The target is a protein disulfide-isomerase from Rhodopirellula, or possibly one domain of it: MAAMTVFIGLVSSTASAEMPIIGKVVSSLSASKVARPSATELVSADTPMWHDDFDSGWAAARRSGRPMLIFITSEDCRFCDAMKQNTFCDASIRSRLANGFVPIILRPDTNPNILARIPVTTYPTTLLAVPRGKVIAHRVGYQPPDRLHELLGLAPSSPN

The starting design is an 84-residue minibinder: QNLEEPLDYLILNLYYLMLKEAGGNFSVYLNEKTGYFIIYDEKKDRIVGAFPKSGDYKLKDYKKVPDDEVLEKMEKYFEKRLKQ

Computed backbone of the complex, before any changes:
């Protein structure tokens, strides 16, 4: 029990540090992508750019025409941590999200007002939505990579 | 841009999908003049959701939307509000 608690704590600390940087990096990358060929950056990076702010993610979705994958989490969520480590670290999931989706993570510390309005009571919950805000599908609870691939497959074959 | 409007649409759309997945007997009503939607629980005989958040809920001003048209109509009326 103590070993599991220590491991979860270490992983959570690392993930938390990376997630806040993602928001700032997205702003810098937007300026850099305008100055550099986007196709070259897409080929060189199979790491999705996670938004930790709904508004920034939604704006990126409207600009790109890509669907949003919205990962809704809570505090002290063991299955959220497992999905981050197993599913969102899976190479095929990462590549698919980087090349076809706008991934957004909603956490209580970064999106308290939005989370208070969303009618989700079980965590994690994962949404697939198009840029204009229509929710295509949702999944409640932990989703391993093959289940997330099924959800991603419900997106329109081209953006919009 | 008013961020509340896109989020309001996402919330209404998600709420409807979750209610239908739960297997409840829900109907959607639309006021075509205002673009307002009501989600009605037929079993409990009450309104359980609205878009926008509040408004005039006199059912005489609303028309029931066939279940297979609900998502299309929600999208259509949200797009009209975006253009305003």
């Amino acid at each position: 029990m103590a070993a599991m608690t220590v491991f979860i704590g270490l992983v959570s600390s690392t993930a938390s540090a990376e997630m806040p940087i993602i928001g700032k990096v997205v702003s810098s990358l937007s300026a850099s992508k305008v100055a550099r060929p986007s196709a070259t950056e897409l080929v060189s990076a199979d790491t999705p750019m996670w938004h930790d702010d709904f508004d920034s993610g939604w704006a990126a979705a409207r600009r790109s025409g890509r669907p949003m994958l919205i990962f809704i989490t809570s505090e002290d969520c063991r299955f959220c941590d497992a999905m981050k480590q197993n599913t969102f670290c899976d190479a095929s999931i990462r590549s698919r999200l980087a090349n076809g989706f706008v991934p957004i993570i909603l956490r209580p510390d970064t999106n308290p007002n939005i989370l208070a309005r969303i009618p989700v009571t079980t965590y994690p919950t994962t949404l697939l939505a198009v840029p204009r805000g229509k929710v295509i599908a949702h999944r409640v609870g932990y989703q391993p990579p093959d289940r997330l691939h099924e959800l991603l497959g419900l997106a329109p074959s081209s953006p919009n | 841009q008013n961020l509340e409007e896109p989020l309001d649409y996402l919330i209404l759309n998600l709420y409807y999908l979750m209610l239908k997945e739960a297997g409840g007997n829900f109907s959607v009503y639309l006021n075509e003049k205002t673009g307002y939607f009501i989600i009605y629980d037929e079993k409990k005989d009450r309104i359980v959701g609205a878009f926008p958040k509040s408004g005039d809920y006199k059912l005489k001003d609303y028309k029931k939307v066939p279940d297979d048209e609900v998502l299309e109509k929600m999208e259509k009326y949200f797009e009209k509000r975006l253009k305003q």

The site on the target combines helical residues (Phe54, Asp55, Trp58, Ile114, Arg117), loops around Pro119 and from Arg132 to Val135, and strand residues such as Leu127 and His138. The binder lays its first helix across this surface, while its second helix reaches Arg132 and Lys134. All structures and binding effects here are predictions from scoring modelled interfaces, not measurements. Each trial mutates the best design so far, called the reference, and is compared with it.

What does Leu3Ala/Tyr15Glu/Glu75Gly do to the starting design? The modelled interaction gets weaker, and the variant has no reliable placement on the target. In the first helix, Leu3 had rested against the target's Asp55 and Trp58, and Tyr15 against Pro119. In the second, Glu75 had formed salt bridges with Arg132 and Lys134. Nonpolar surface and charge pairing are removed together, so the blame cannot be divided.

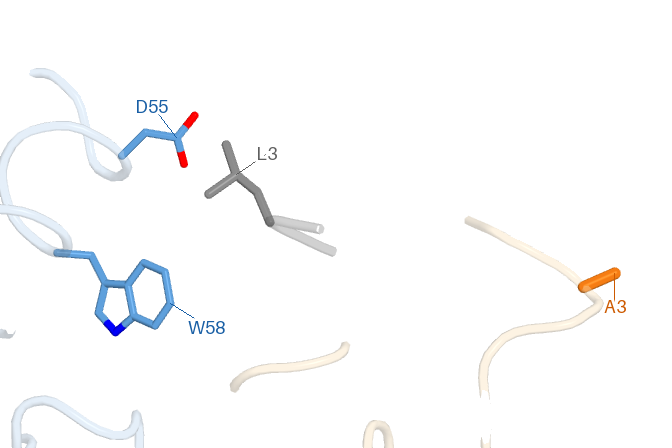
Leu3Ala near the target's Asp55 and Trp58, laid onto the earlier pose, with the old side chain gray, the new one orange and target residues blue. Throughout, dashed lines are the polar contacts of just the one model drawn; the text goes by what most predictions agree on, which may be fewer bonds.

How does Leu3Phe fare? It is predicted to bind more tightly and becomes the reference. Where leucine touched the target's Asp55 and Trp58, phenylalanine touches Trp58 and Ala59. A nonpolar ring is a plausible partner for tryptophan's broad face, which may explain the gain in this setting.

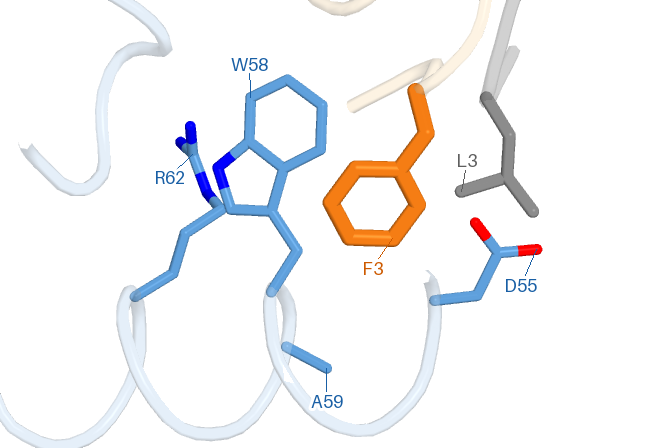
Leu3Phe with the target's Asp55, Trp58, Ala59 and Arg62.

What about Tyr15Phe? The variant is inferior by the score. Tyr15 lay against the target's Pro119, but with phenylalanine the model cannot settle on a pose. Only a hydroxyl has gone, and the ring contact does not explain why that matters.

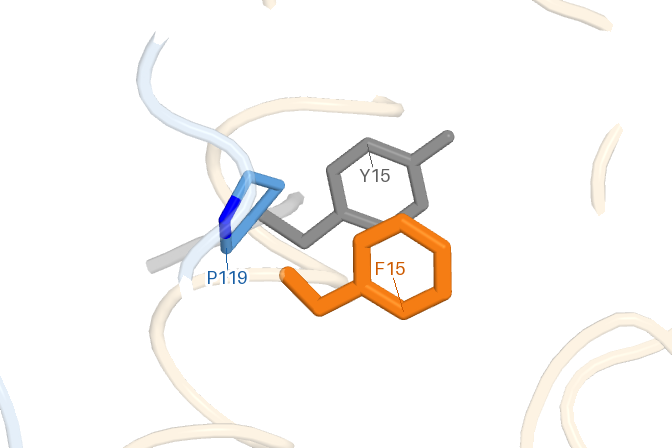
Tyr15Phe beside the target's Pro119.

What comes of Ala22Met/Glu75Asp? Predicted binding is weaker. Position 22, in the first helix, makes no lasting target contact as either residue. The shorter Asp75 still touches the target's Lys134, but its salt bridge is with Arg132, whereas Glu75 paired with Lys134 in the reference. Farther away, the binder's Phe3 loses Trp58 and Ala59, which may be the real cost, though either mutation could be responsible.

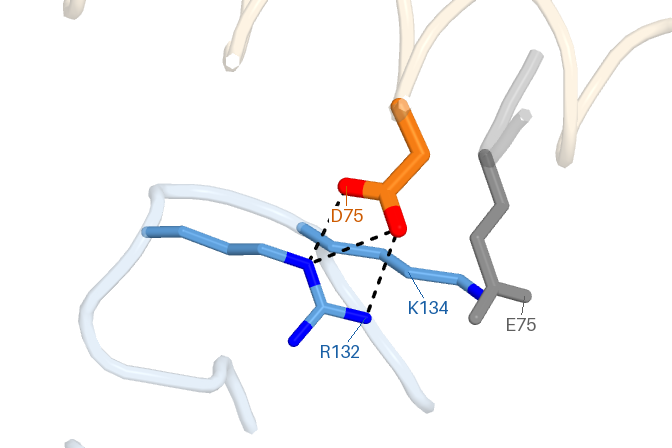
Glu75Asp with the target's Arg132 and Lys134.

Where does Pro6Ala/Leu71Glu lead? The modelled interaction gets stronger, and both mutations are carried forward. Ala6 keeps proline's contact with the target's Trp58 and adds Arg132. In the second helix, Glu71 just grazes Lys134, where leucine had no regular partner.

The pose also shifts. The binder's Asn2 reaches Trp58, Phe3 trades Ala59 for Phe54, and Leu10 gives up Val135 while gaining a hydrogen bond between its backbone and that of Gly133. Alanine suits a helix better than proline and may let this one reseat, but its effect is not separated from that of Glu71.

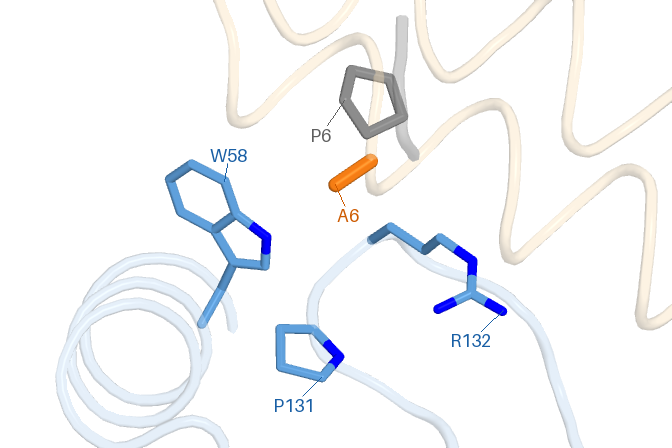
Pro6Ala with the target's Trp58, Pro131 and Arg132.

What happens with Leu10Asn/Asn13Tyr? The design is predicted to bind much more weakly, with no dependable pose. Midway along the first helix, Leu10 had touched the target's Phe54 and Gly133, and Asn13 had hydrogen-bonded to the backbone of Val135. A polar amide probably suits the Phe54 surface poorly, and tyrosine may be too large to sit so near the target's backbone.

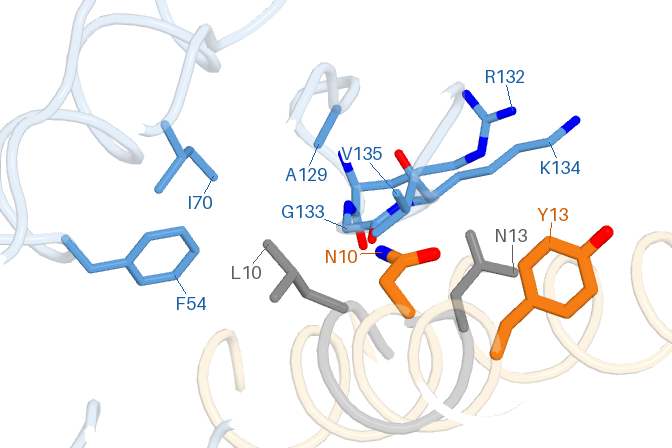
Leu10Asn/Asn13Tyr laid onto the earlier pose, near the target's Phe54, Ile70, Gly133, Lys134 and Val135.

How does Glu21Thr compare? It scores as inferior to the reference. Glu21, late in the first helix, hydrogen-bonds to the target's His138, and threonine, probably too short to reach, holds no contact. Although the binder's Leu10 regains Val135, the hydrogen bonds to the Gly133 and Val135 backbones disappear, as does Phe3's contact with Phe54. Glu21 may therefore help position the whole helix.

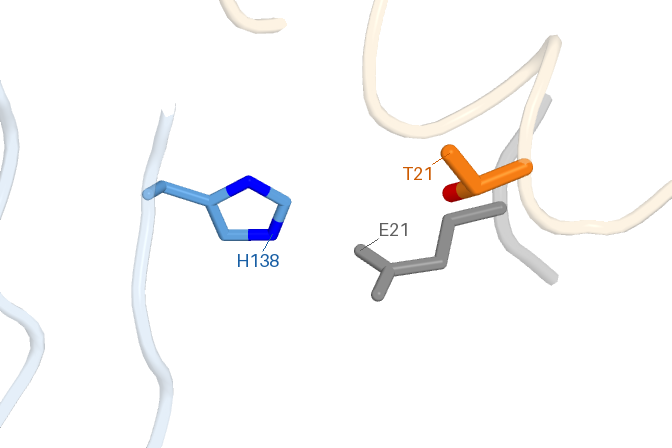
Glu21Thr beside the target's His138.

What is the effect of Ile11Asp/Asn13Asp? The modelled interaction gets far weaker, and no convincing pose emerges. The binder's Ile11 had leaned against the target's Arg117. Aspartate might seem a natural partner for arginine, but it offers little nonpolar surface. At position 13, aspartate cannot donate a side-chain hydrogen bond to the Val135 backbone as asparagine can. Either change, or the added charge of both, could account for the result.

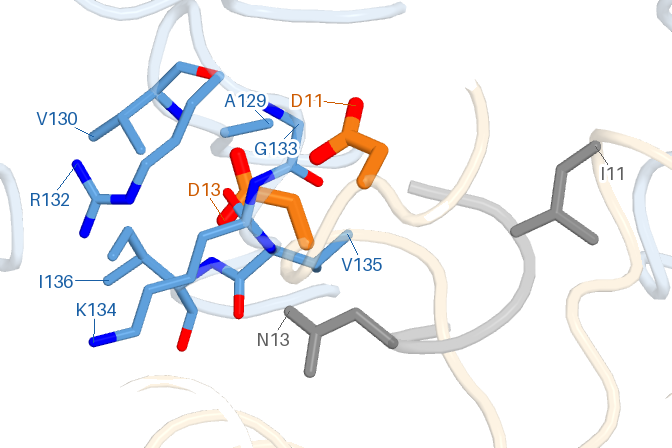
Ile11Asp/Asn13Asp laid onto the earlier pose, near the target's Ala129, Val130 and Arg132 through Ile136.

Does Tyr9Phe make a difference? Predicted binding is about the same, so the reference keeps tyrosine. In the first helix, Tyr9 spans the target's Arg132, Gly133 and Lys134, while phenylalanine touches only Gly133. Leu10 loses its hold on Gly133 and Phe3 loses Phe54, but Ala6 picks up Phe54, and the binder's Phe78 and Glu79 meet Arg132. These exchanges seem to cancel.

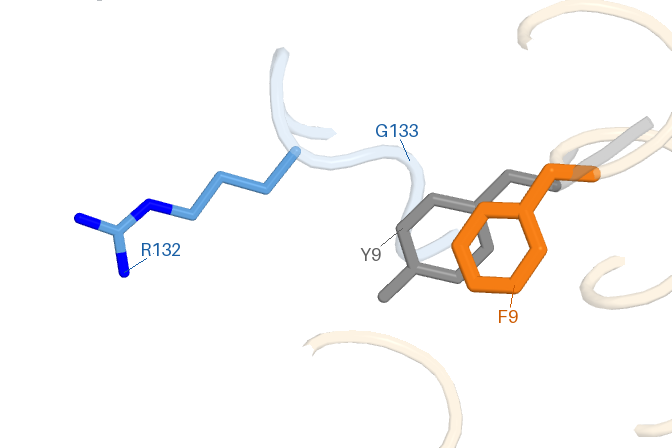
Tyr9Phe with the target's Arg132 and Gly133, the old binder laid onto the new pose.

What does Glu4Gln/Tyr9Trp/Tyr15Pro bring? The variant is far inferior by the score and cannot be placed with confidence. Glutamine removes the charge behind Glu4's salt bridge with the target's Arg117, and tryptophan adds bulk where Tyr9 met the Arg132 loop. Proline replaces the ring that lay against Pro119 and, lacking a backbone NH, is likely to disrupt the helix. None of the three is tested alone.

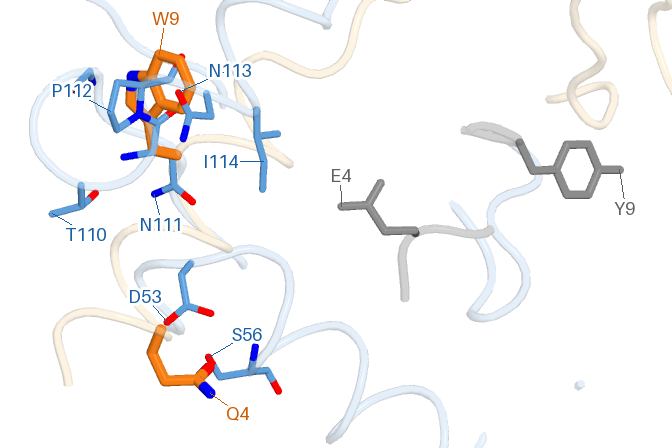
Glu4Gln and Tyr9Trp laid onto the earlier pose, with target residues including Asp53, Ser56, Pro108 and Ile114.

How does Leu7Glu/Met18Leu turn out? It is predicted to bind more weakly. Both positions are in the first helix, where Leu7 touched the target's Phe54, Ile114 and Arg117. Glu7 keeps Ile114 and forms a salt bridge with Arg117, but loses Phe54 and brings a negative charge close to Asp55. Leu18 retains methionine's contacts with Pro119 and His138 but not Val120.

Elsewhere, Leu10 gains the target's Ile70 and Glu79 pairs with Arg132, while Asn2 leaves Trp58, Phe3 leaves Phe54 and Glu4 loses its bridge to Arg117. Glu7 may simply take over an existing charge pair at the expense of nonpolar contact.

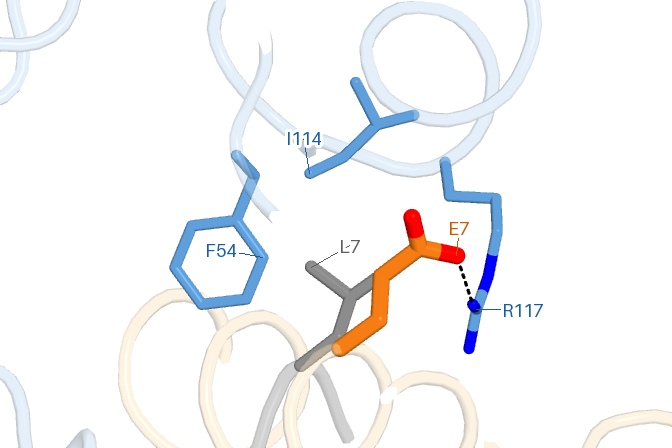
Leu7Glu with the target's Phe54, Ile114 and Arg117.

What about Ile11Trp/Leu14Ile? Predicted binding weakens sharply, and the binder's position becomes uncertain. Leu14, in the middle of the first helix, had nestled among the target's Pro119, Leu127 and His138. Isoleucine branches closer to the backbone and may fit there poorly, while tryptophan may crowd the space Ile11 occupied beside Arg117. Both remain hydrophobic, which suggests that shape matters too.

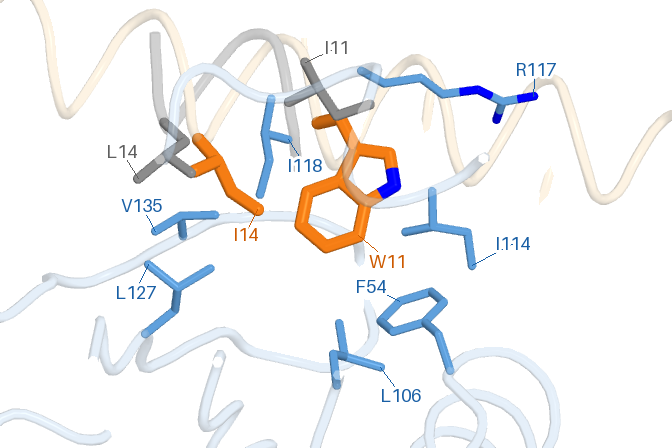
Ile11Trp/Leu14Ile with target residues including Phe54, Arg117, Ile118, Leu127 and Val135.

How does Glu21Trp perform? The modelled interaction gets much weaker. Tryptophan lies against the target's His138 but does not reproduce glutamate's hydrogen bond. The binder's Phe78 and Glu79 gain contacts with Arg132, while Tyr9 loses that residue and Leu10 loses its backbone bond to Gly133. Together with the threonine result, this suggests that His138 is best met by a hydrogen-bond partner with enough reach.

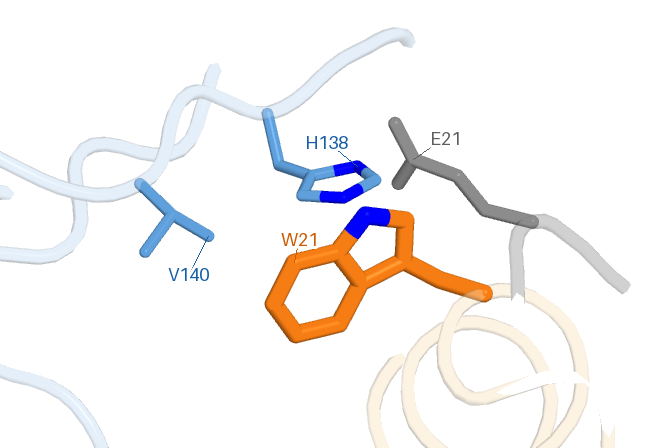
Glu21Trp with the target's His138 and Val140.

What follows from Leu7Tyr/Glu75Met? The design is predicted to bind far more weakly, and the model offers no trustworthy pose. Tyrosine may be too bulky for Leu7's place among the target's Phe54, Ile114 and Arg117. Uncharged methionine cannot keep the salt bridge that Glu75 makes with Arg132 in this reference. Their separate costs are unknown.

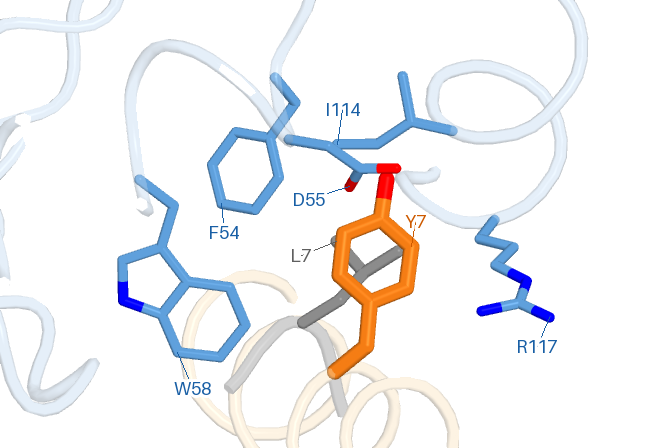
Leu7Tyr with the target's Phe54, Asp55, Trp58, Ile114 and Arg117.

What does Phe3Leu/Asn13Ser do? It is far superior by the score and becomes the reference. Leu3 touches the same target residues as Phe3 did: Phe54, Asp55 and Trp58. Ser13 keeps the hydrogen bond to the Val135 backbone and now rests against Lys134. The binder's Leu10 gains Ile118 and Val135, and Leu17 gains His138, while Leu10's nonpolar contact with Gly133 and Met18's with Val120 are lost.

The smaller serine may let the helix settle closer. Since phenylalanine beat leucine earlier, it is tempting to credit serine, but the pose has shifted since then and the preference at position 3 may have changed with it.

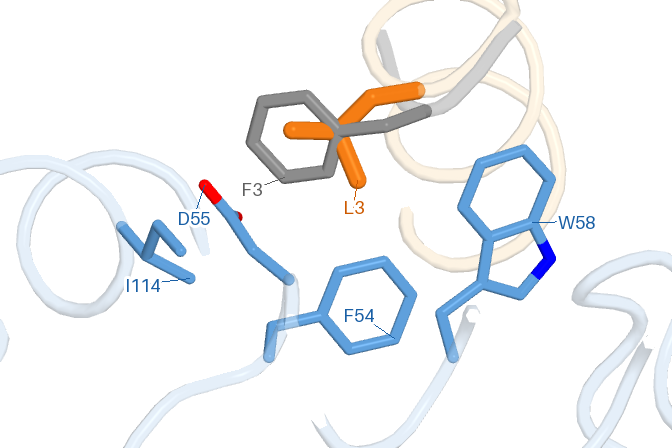
Phe3Leu with the target's Phe54, Asp55, Trp58 and Ile114.

And Asn2Leu/Met18Gln/Tyr62Phe? The modelled interaction gets stronger, and all three are kept. At the start of the first helix, Leu2 meets the target's Trp58 as asparagine did, but with a nonpolar side chain. Gln18 preserves methionine's contact with Pro119 and adds a hydrogen bond to its backbone, while the binder's Tyr15 loses touch with that proline. Position 62, in a binder loop, stays off the interface. The new hydrogen bond and the better match to Trp58 are both plausible contributors.

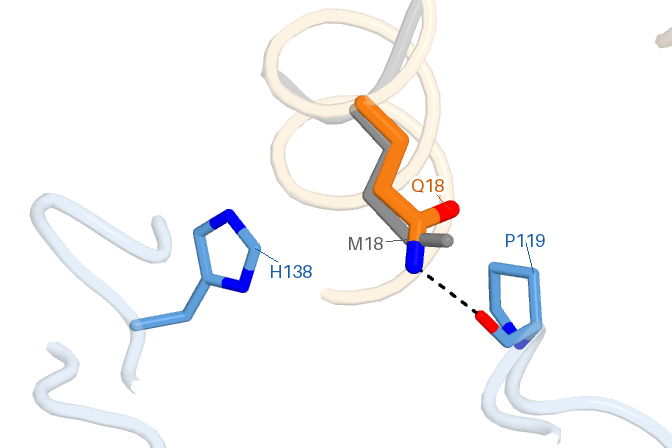
Met18Gln with the target's Pro119 and His138.

This design is the best overall, with a confidently modelled interface and much tighter predicted binding than the start. It carries Asn2Leu/Pro6Ala/Asn13Ser/Met18Gln/Tyr62Phe/Leu71Glu, with position 3 back to leucine: QLLEEALDYLILSLYYLQLKEAGGNFSVYLNEKTGYFIIYDEKKDRIVGAFPKSGDYKLKDFKKVPDDEVEEKMEKYFEKRLKQ

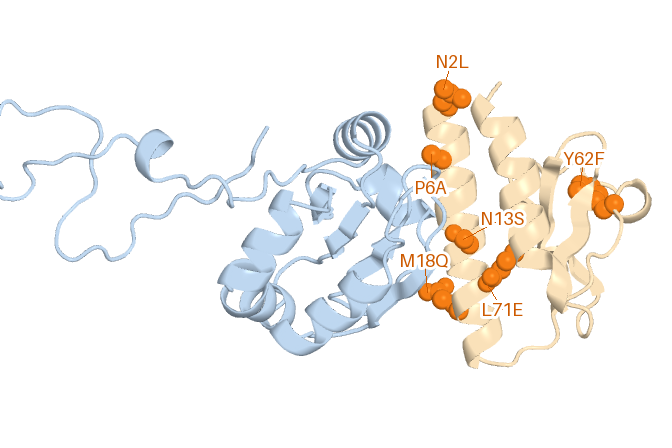
The whole final complex, with the target pale blue, the binder pale orange and the side chains that differ from the start as orange spheres.

For this target, the predictions favor a helix with a closely fitted nonpolar face. Binder positions 2, 3 and 6 cover the target's Trp58, with leucine at 2, leucine or phenylalanine at 3 and alanine at 6. Leu7, Leu10, Ile11, Leu14 and Leu17 continue that face from Phe54 and Ile114 to Pro119, Leu127 and Val135, and Tyr9 or a phenylalanine lies along the Gly133 loop.

They also favor well-placed polar groups: a small hydrogen-bond donor at 13 for the Val135 backbone, glutamine at 18 for the Pro119 backbone and glutamate at 21 for His138. Acidic residues at 4 and 8 meet Arg117, and those at 75 and 79 meet Lys134 and Arg132.

The clearest changes to avoid are replacing Glu21 with a short or bulky residue and removing the hydroxyl of Tyr15, although that tyrosine has no target contact in the final model. Evidence from combined mutations also argues against changing Glu75, putting aspartate or tyrosine at 13, or adding charge, polarity, bulk or different branching among positions 7, 10, 11 and 14.